Nanobody swaps against a pentapeptide repeat protein

The target is a pentapeptide repeat protein from Nitrospirota: MENTKPPAIGLRISNDPMYRLLREGCIKEFNVKRAGGEAVDLTRCDLRGLDLRGLETDGLDFSECYFRQADLRGIDFRNAKLEGASINAAKISGAYFPIELSASEIELSLLHGTRMRYQPKP

The starting binder is a nanobody (VHH) of 113 residues: QVQLQESGGGLVQAGGSLRLSCAASGNIDISYAMGWYRQAPGKEREFVAAILSDGELIYADSVKGRFTISRDNAKNTVYLQMNSLKPEDTAVYYCASVFRGYWGQGTQVTVSS

Modelled complex:
């Protein structure tokens, strides 16, 4: 019996050991390895239902990630990339979002699962 | 201009101690993850120690028990206390904002036998 829905169209299947640490809930080990210099590409990854609290996000690229029902409480995403990510039904109290994302984009994604768009520059 | 300035390097005999300081200027918020890296001649830069945003301390295995990272938010300064120094610790030591890509200029630490 699967605990998550199938990946959405456009998500990639990643064999990256760093991504696997997130899937396994090993957030502290992920942070340690990043500080030690391990590179990771999280773009277009399935992060649905994961408890990501405590994640160090600065410099990470979560573009087009799927965060449905993830626990994101208290996470500071201001220096991460989130363009195209979806956060439907995620827990976000205390989280910070990149300044490029309007409150409306975040709310629409939270309630309806839309992919969040960065504000266009004039 | 964003700047990290290391100090406290120098020449010390094996078994000795040094305390490195990293003063952050301007817009650098040291409550985010801060760390120390080092580069010996002919080698790639390697991780030494970090203090994460939640206060968690991380050390490379080669320095555990000998080095202690700390920070003083009032002085906007990060420290590396280095005890029981070995010749293998000889390197240029860099302070960094671990995930934000700000680096200091480095301070030389030389440990003589």
């Amino acid at each position: 019996m699967e605990n998550t829905k199938p990946p959405a169209i456009g998500l990639r299947i990643s064999n990256d050991p760093m991504y696997r640490l997130l899937r396994e809930g090993c957030i502290k080990e992920f942070n340690v390895k990043r500080a030690g210099g391990e590179a990771v590409d999280l773009t277009r990854c399935d992060l649905r239902g994961l408890d990501l609290r405590g994640l160090e996000t600065d410099g990470l690229d979560f573009s087009e990630c799927y965060f449905r029902q993830a626990d994101l409480r208290g996470i500071d995403f201001r220096n991460a990339k989130l363009e195209g990510a979806s956060i439907n039904a995620a827990k976000i109290s205390g989280a910070y979002f990149p300044i490029e994302l309007s409150a409306s984009e975040i709310e629409l994604s939270l309630l309806h699962g839309t992919r969040m768009r960065y504000q266009p520059k004039p | 201009q964003v700047q990290l300035q290391e100090s406290g390097g120098g020449l010390v005999q094996a078994g000795g101690s040094l305390r490195l300081s990293c003063a952050a200027s301007g817009n650098i918020d040291i409550s985010y993850a801060m760390g120390w890296y080092r580069q010996a001649p002919g080698k790639e830069r390697e991780f030494v120690a970090a203090i994460l945003s939640d206060g968690e301390l991380i050390y490379a295995d080669s320095v555990k028990g000998r080095f202690t990272i700390s920070r003083d938010n009032a002085k906007n300064t990060v420290y590396l206390q280095m005890n029981s120094l070995k010749p293998e610790d000889t390197a240029v030591y860099y302070c960094a904002s671990v995930f934000r890509g700000y680096w200091g200029q480095g301070t030389q630490v030389t440990v003589s036998s």

The site on the target combines helix residues K28, N31, V32, R34 and A35 with loop residues G54, E56, D58, G59, G74, D76 and N79. Numbering runs sequentially along each chain and follows no antibody scheme. All structures and binding outcomes here are computed predictions, and none is measured. Each candidate is made from, and compared with, the best design so far, called the template.

1. Swapping D to H at position 54, in CDR2, is predicted to strengthen binding. The aspartate sits near the like charge of target E56, whereas histidine only grazes target G54 and E56. Relief of repulsion probably explains the gain, which comes even though binder R100 stops packing against target D58. This candidate becomes the template.

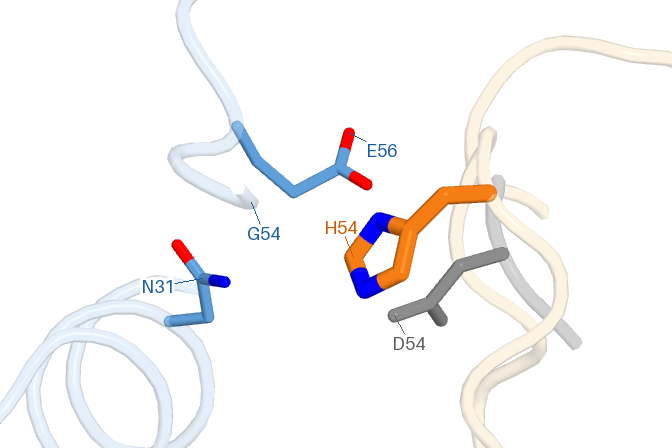
D to H at position 54 beside target N31, G54 and E56, with the old side chain gray, the new one orange and target residues blue. These views use one predicted model apiece and draw its polar contacts as dashes; only those that persist from model to model count as bonds in the text.

2. With H to D at position 54 and I to V at position 58, the candidate ranks lower. These CDR2 swaps restore the acid that lay near target E56 and shorten the side chain resting on target V32. No reliable pose emerges, so renewed repulsion is only a possible cause. The template stands.

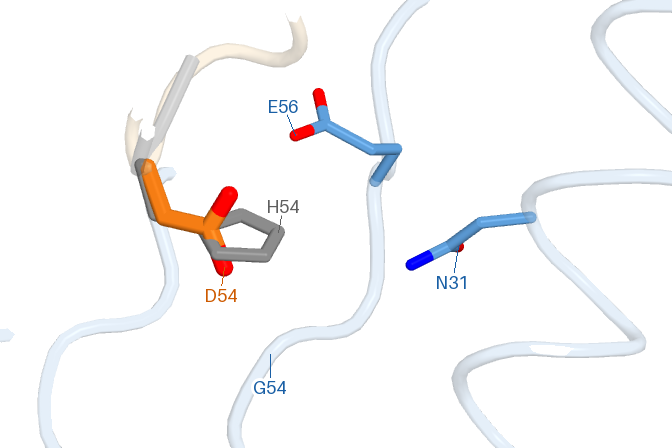
H to D at position 54, overlaid on the template's pose, with target N31, G54 and E56.

3. F to I at position 99, in CDR3, is predicted to weaken binding greatly. The template's ring lies against target R34, A35, E56 and D58, spanning helix and loop. The candidate cannot be placed with confidence, perhaps because a smaller, branched side chain cannot cover that surface.

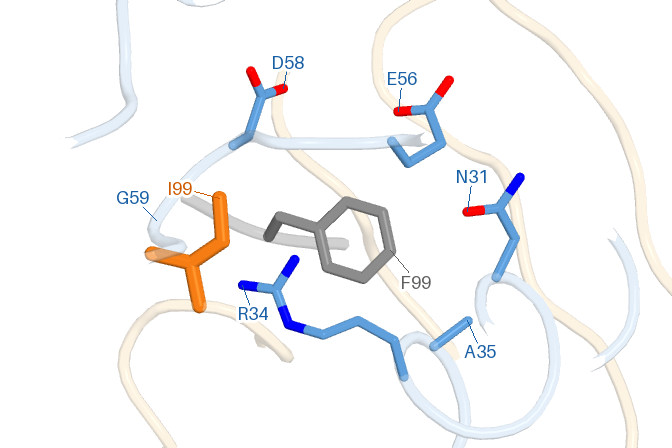
F to I at position 99, with target R34, A35, E56 and D58.

4. This candidate carries Y to R at position 32 and L to Y at position 52, and it ranks far lower. In the template, Y32 of CDR1 brushes target D58, D76, R78 and N79, while L52 of CDR2 rests on target N31 and E56. Arginine might seem suited to the nearby acids, and tyrosine might crowd position 52, but without a dependable pose neither swap can be singled out.

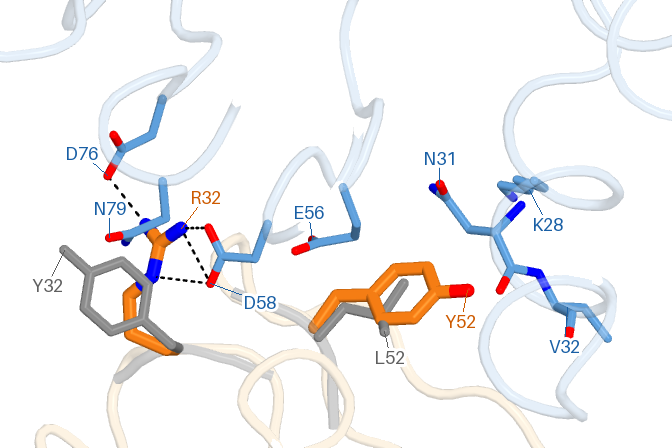
Y to R at position 32 and L to Y at position 52, with target N31, E56, D58 and D76.

5. After Y to F at position 32 and F to Q at position 99, predicted affinity decreases sharply. The first swap removes only a hydroxyl from a lightly engaged residue, while the second replaces a well-packed ring with a polar amide. The second is the likelier cause, though the new contacts are uncertain.

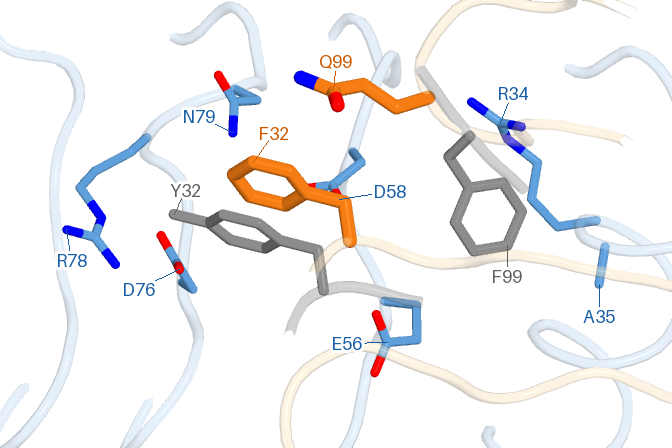
Y to F at position 32 and F to Q at position 99, with target R34, A35, D58 and D76.

6. Combining F to D at position 99 with R to Q at position 100 is expected to give a much weaker binder. The ring goes, as does the charge behind the salt bridge from binder R100 to target D58. No trustworthy pose results, but an aspartate would plausibly be repelled by target E56 and D58.

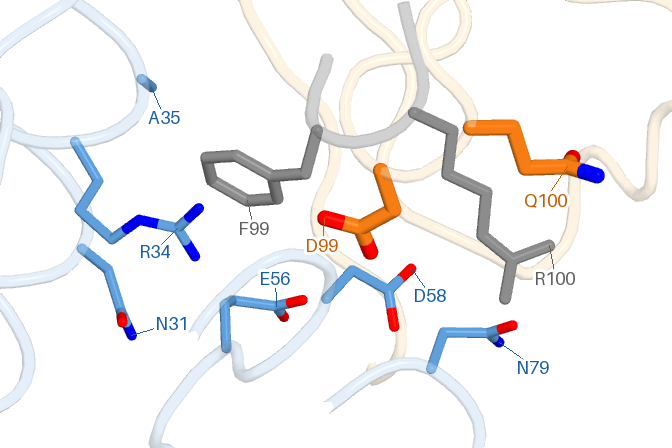
F to D at position 99 and R to Q at position 100, overlaid on the template's pose, with target A35, E56, D58 and N79.

7. R to L at position 100 ranks lower. Arginine pairs with the charge of target D58 and lies against target N79. Leucine still touches both but cannot form the salt bridge, which suggests that nonpolar contact alone is a poorer match here.

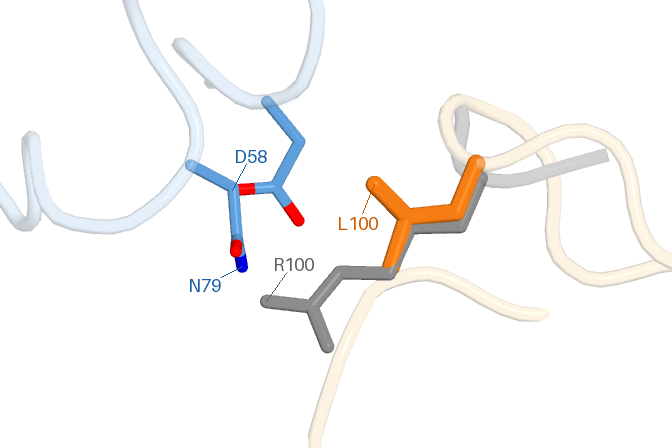
R to L at position 100, with target D58 and N79.

8. A to N at position 33 and R to T at position 100 are together predicted to weaken binding greatly. Binder A33, in CDR1, just reaches target E56, so asparagine may be too large there, while threonine gives up the salt bridge to target D58. The pose is uncertain, and the two effects cannot be separated.

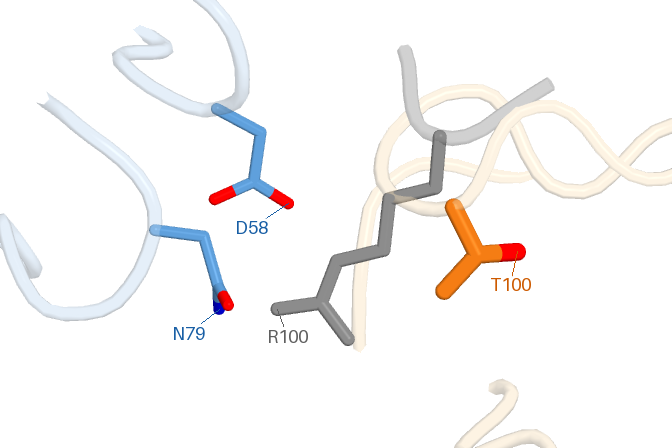
R to T at position 100, overlaid on the template's pose, with target D58 and N79.

9. With I to V at position 58 alone, predicted affinity is essentially unchanged. Valine keeps the contact with target V32, although binder R100 loses its contact with target N79. This points to the aspartate at position 54 as the main liability in candidate 2. The template keeps I58.

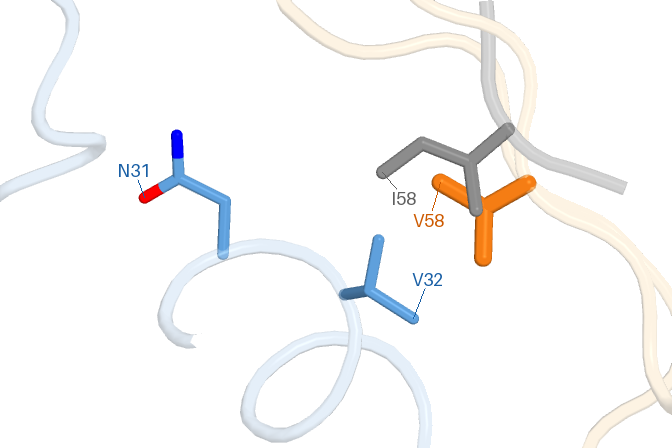
I to V at position 58, with target N31 and V32.

10. The candidate with E to D at position 56 and R to H at position 100 is expected to be a weaker binder. The binder's own E56, in CDR2, lies against target K28, which the shorter aspartate hardly reaches. Histidine touches target D58 and hydrogen-bonds to it, replacing the salt bridge. Either change could account for the decline.

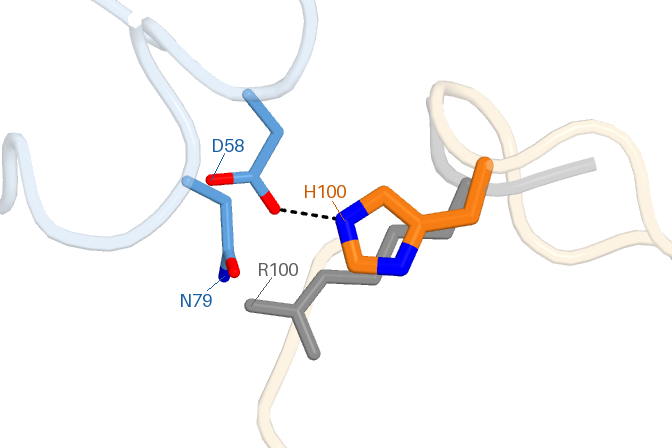
R to H at position 100, with target D58 and N79.

11. With Y to K at position 32 and L to M at position 52, predicted affinity increases. Where tyrosine made glancing contacts, lysine forms salt bridges with target D58 and D76. Methionine keeps leucine's contact with target E56 but not with N31, and binder R100 now packs against target D58 without a salt bridge. Charge pairing is an appealing explanation, but this candidate does not separate the swaps. Both enter the template.

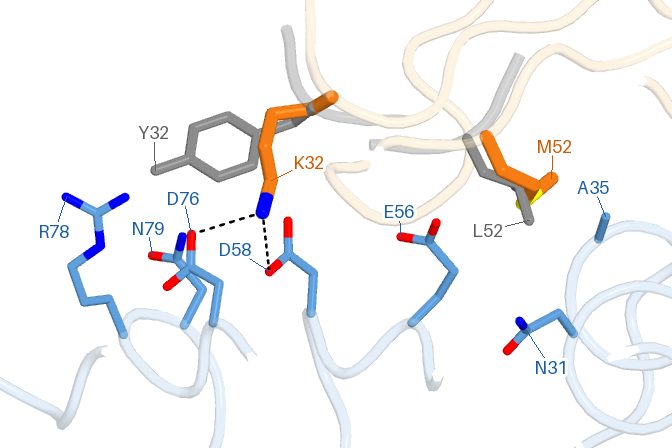
Y to K at position 32 and L to M at position 52, with target N31, E56, D58 and D76.

12. I to F at position 58, together with V to I at position 98, is expected to give a stronger binder. Position 58 still meets target V32, position 98 in CDR3 still meets target A35, and binder M52 gains contact with target N31. The larger hydrophobic side chains may fit the helix surface more fully. Both are carried forward.

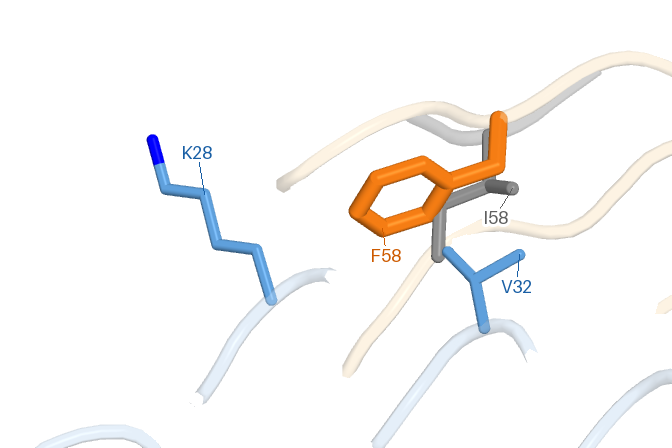
I to F at position 58, with target K28 and V32.

13. Reverting M to L at position 52 ranks far lower. Both side chains touch target N31 and E56, so the contacts do not explain the drop. Flexible, unbranched methionine may fit better in this template, and it may have contributed to the gain in candidate 11.

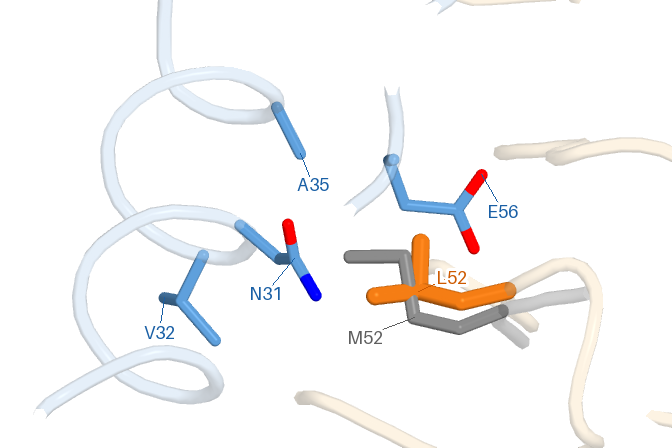
M to L at position 52, with target N31, V32, A35 and E56.

14. When M to L at position 52 is paired with F to I at position 99, predicted affinity decreases steeply. Both template residues lean on target E56 and the adjoining helix, and the candidate has no convincing placement. Each swap has already been costly alone, and neither appears to compensate for the other.

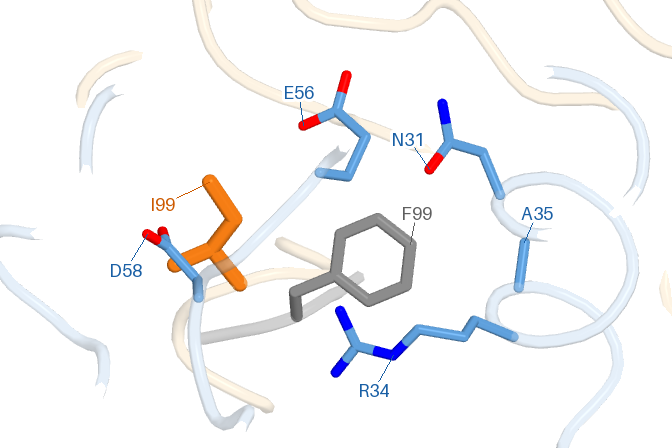
F to I at position 99, overlaid on the template's pose, with target R34, A35, E56 and D58.

15. F to I at position 58 is predicted to weaken binding. Either residue contacts target V32, but the ring probably offers it a broader face. Since isoleucine and valine performed alike earlier, the benefit seems to need more than one extra carbon. The template keeps F58.

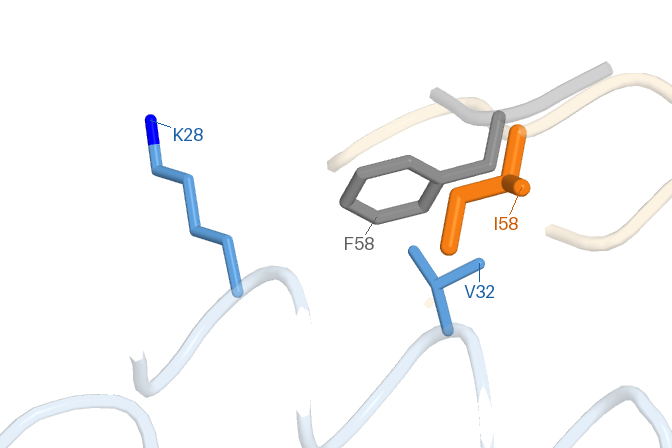
F to I at position 58, with target K28 and V32.

16. The candidate with A to S at position 33 ranks far lower. Alanine scarcely contacts target E56, while serine gains a hydrogen bond to it, so the contacts alone do not account for the loss. Space may be tight, or the bond may not repay the cost of stripping water from the hydroxyl.

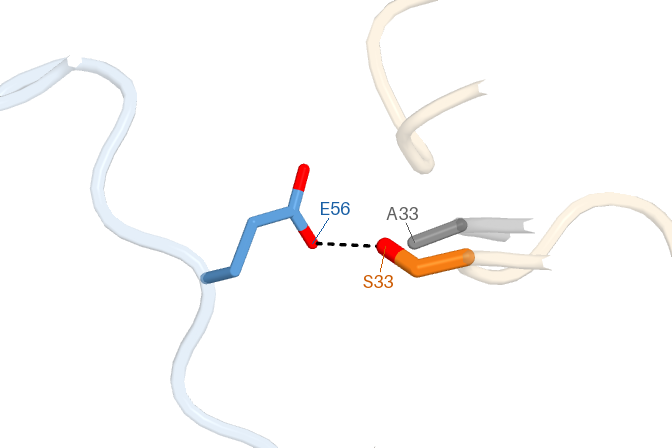
A to S at position 33, with target E56.

17. F to L at position 99 is expected to make a much weaker binder. The ring's packing against target R34, A35, E56 and D58 gives way to an unresolved pose. Leucine fares poorly just as isoleucine does, suggesting that hydrophobicity is not enough without the ring's size or flat shape.

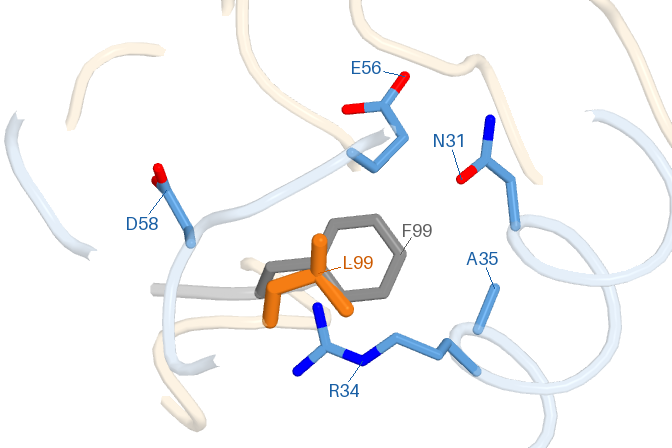
F to L at position 99, with target R34, A35, E56 and D58.

18. On swapping F to A at position 99, predicted affinity decreases greatly. Only a methyl group remains where the ring spanned the target's helix and loop, and no reliable arrangement is found. This fits the view that binder F99 anchors the interface.

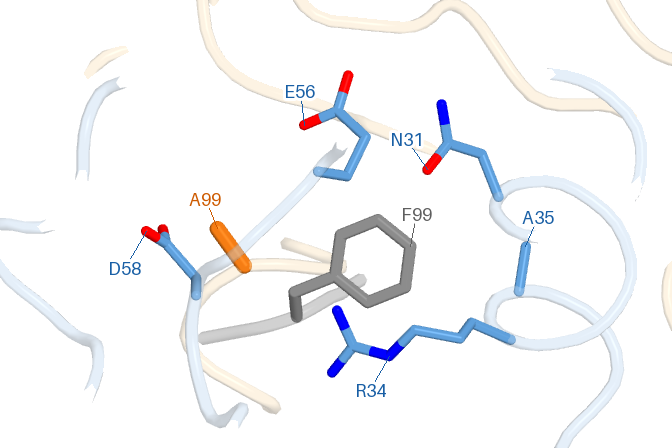
F to A at position 99, overlaid on the template's pose, with target R34, A35, E56 and D58.

19. R to D at position 100 is predicted to weaken binding severely. Arginine rests against target D58 and N79, whereas aspartate brings a like charge close to D58. Binder K32 also loses its salt bridge to target D76, so the repulsion appears to disturb a neighboring contact. The template stands.

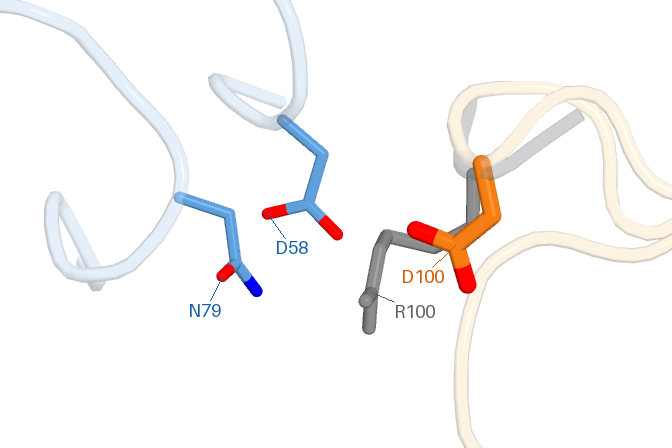
R to D at position 100, with target D58 and N79.

The best design overall is candidate 12: QVQLQESGGGLVQAGGSLRLSCAASGNIDISKAMGWYRQAPGKEREFVAAIMSHGELFYADSVKGRFTISRDNAKNTVYLQMNSLKPEDTAVYYCASIFRGYWGQGTQVTVSS

It carries K32, M52, H54, F58 and I98 as changes from the start and ranks far higher than the starting nanobody. Its interface is predicted with moderate confidence.

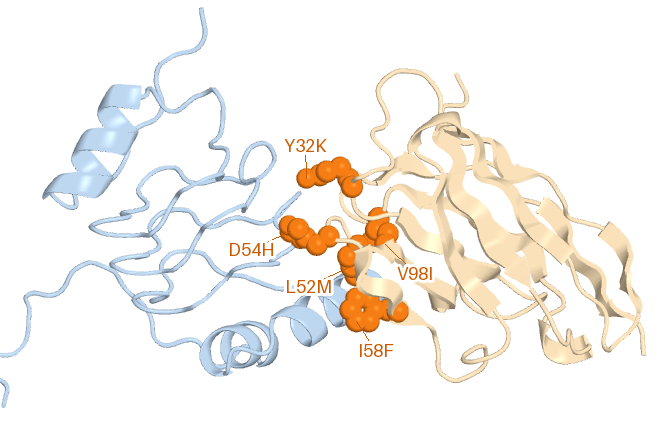
The final complex, with the target pale blue, the binder pale orange and side chains that differ from the start as orange spheres.

Along the target's helix, the predictions favor well-fitted hydrophobic side chains. The best supported is binder F99, against target R34, A35, E56 and D58, since every candidate that replaces it ranks far lower. They also favor methionine over leucine at position 52, against target N31 and E56, and phenylalanine at position 58, against target V32. Binder I98 covers target A35, though its own contribution is never isolated. Hydrogen bonds from binder Y37 to the backbone of target A35, and from binder S53 to target E56, appear in both the starting and final designs but go untested.

Facing the acidic loops, the predictions favor arginine at position 100 and histidine over aspartate at position 54. The best design also pairs binder K32 with target D58 and D76, and sets binder E56 against target K28, though evidence for both comes only from paired swaps. The predictions argue against acids at positions 54 and 100, nonaromatic residues at position 99, and larger polar replacements for alanine at position 33, even one that adds a hydrogen bond.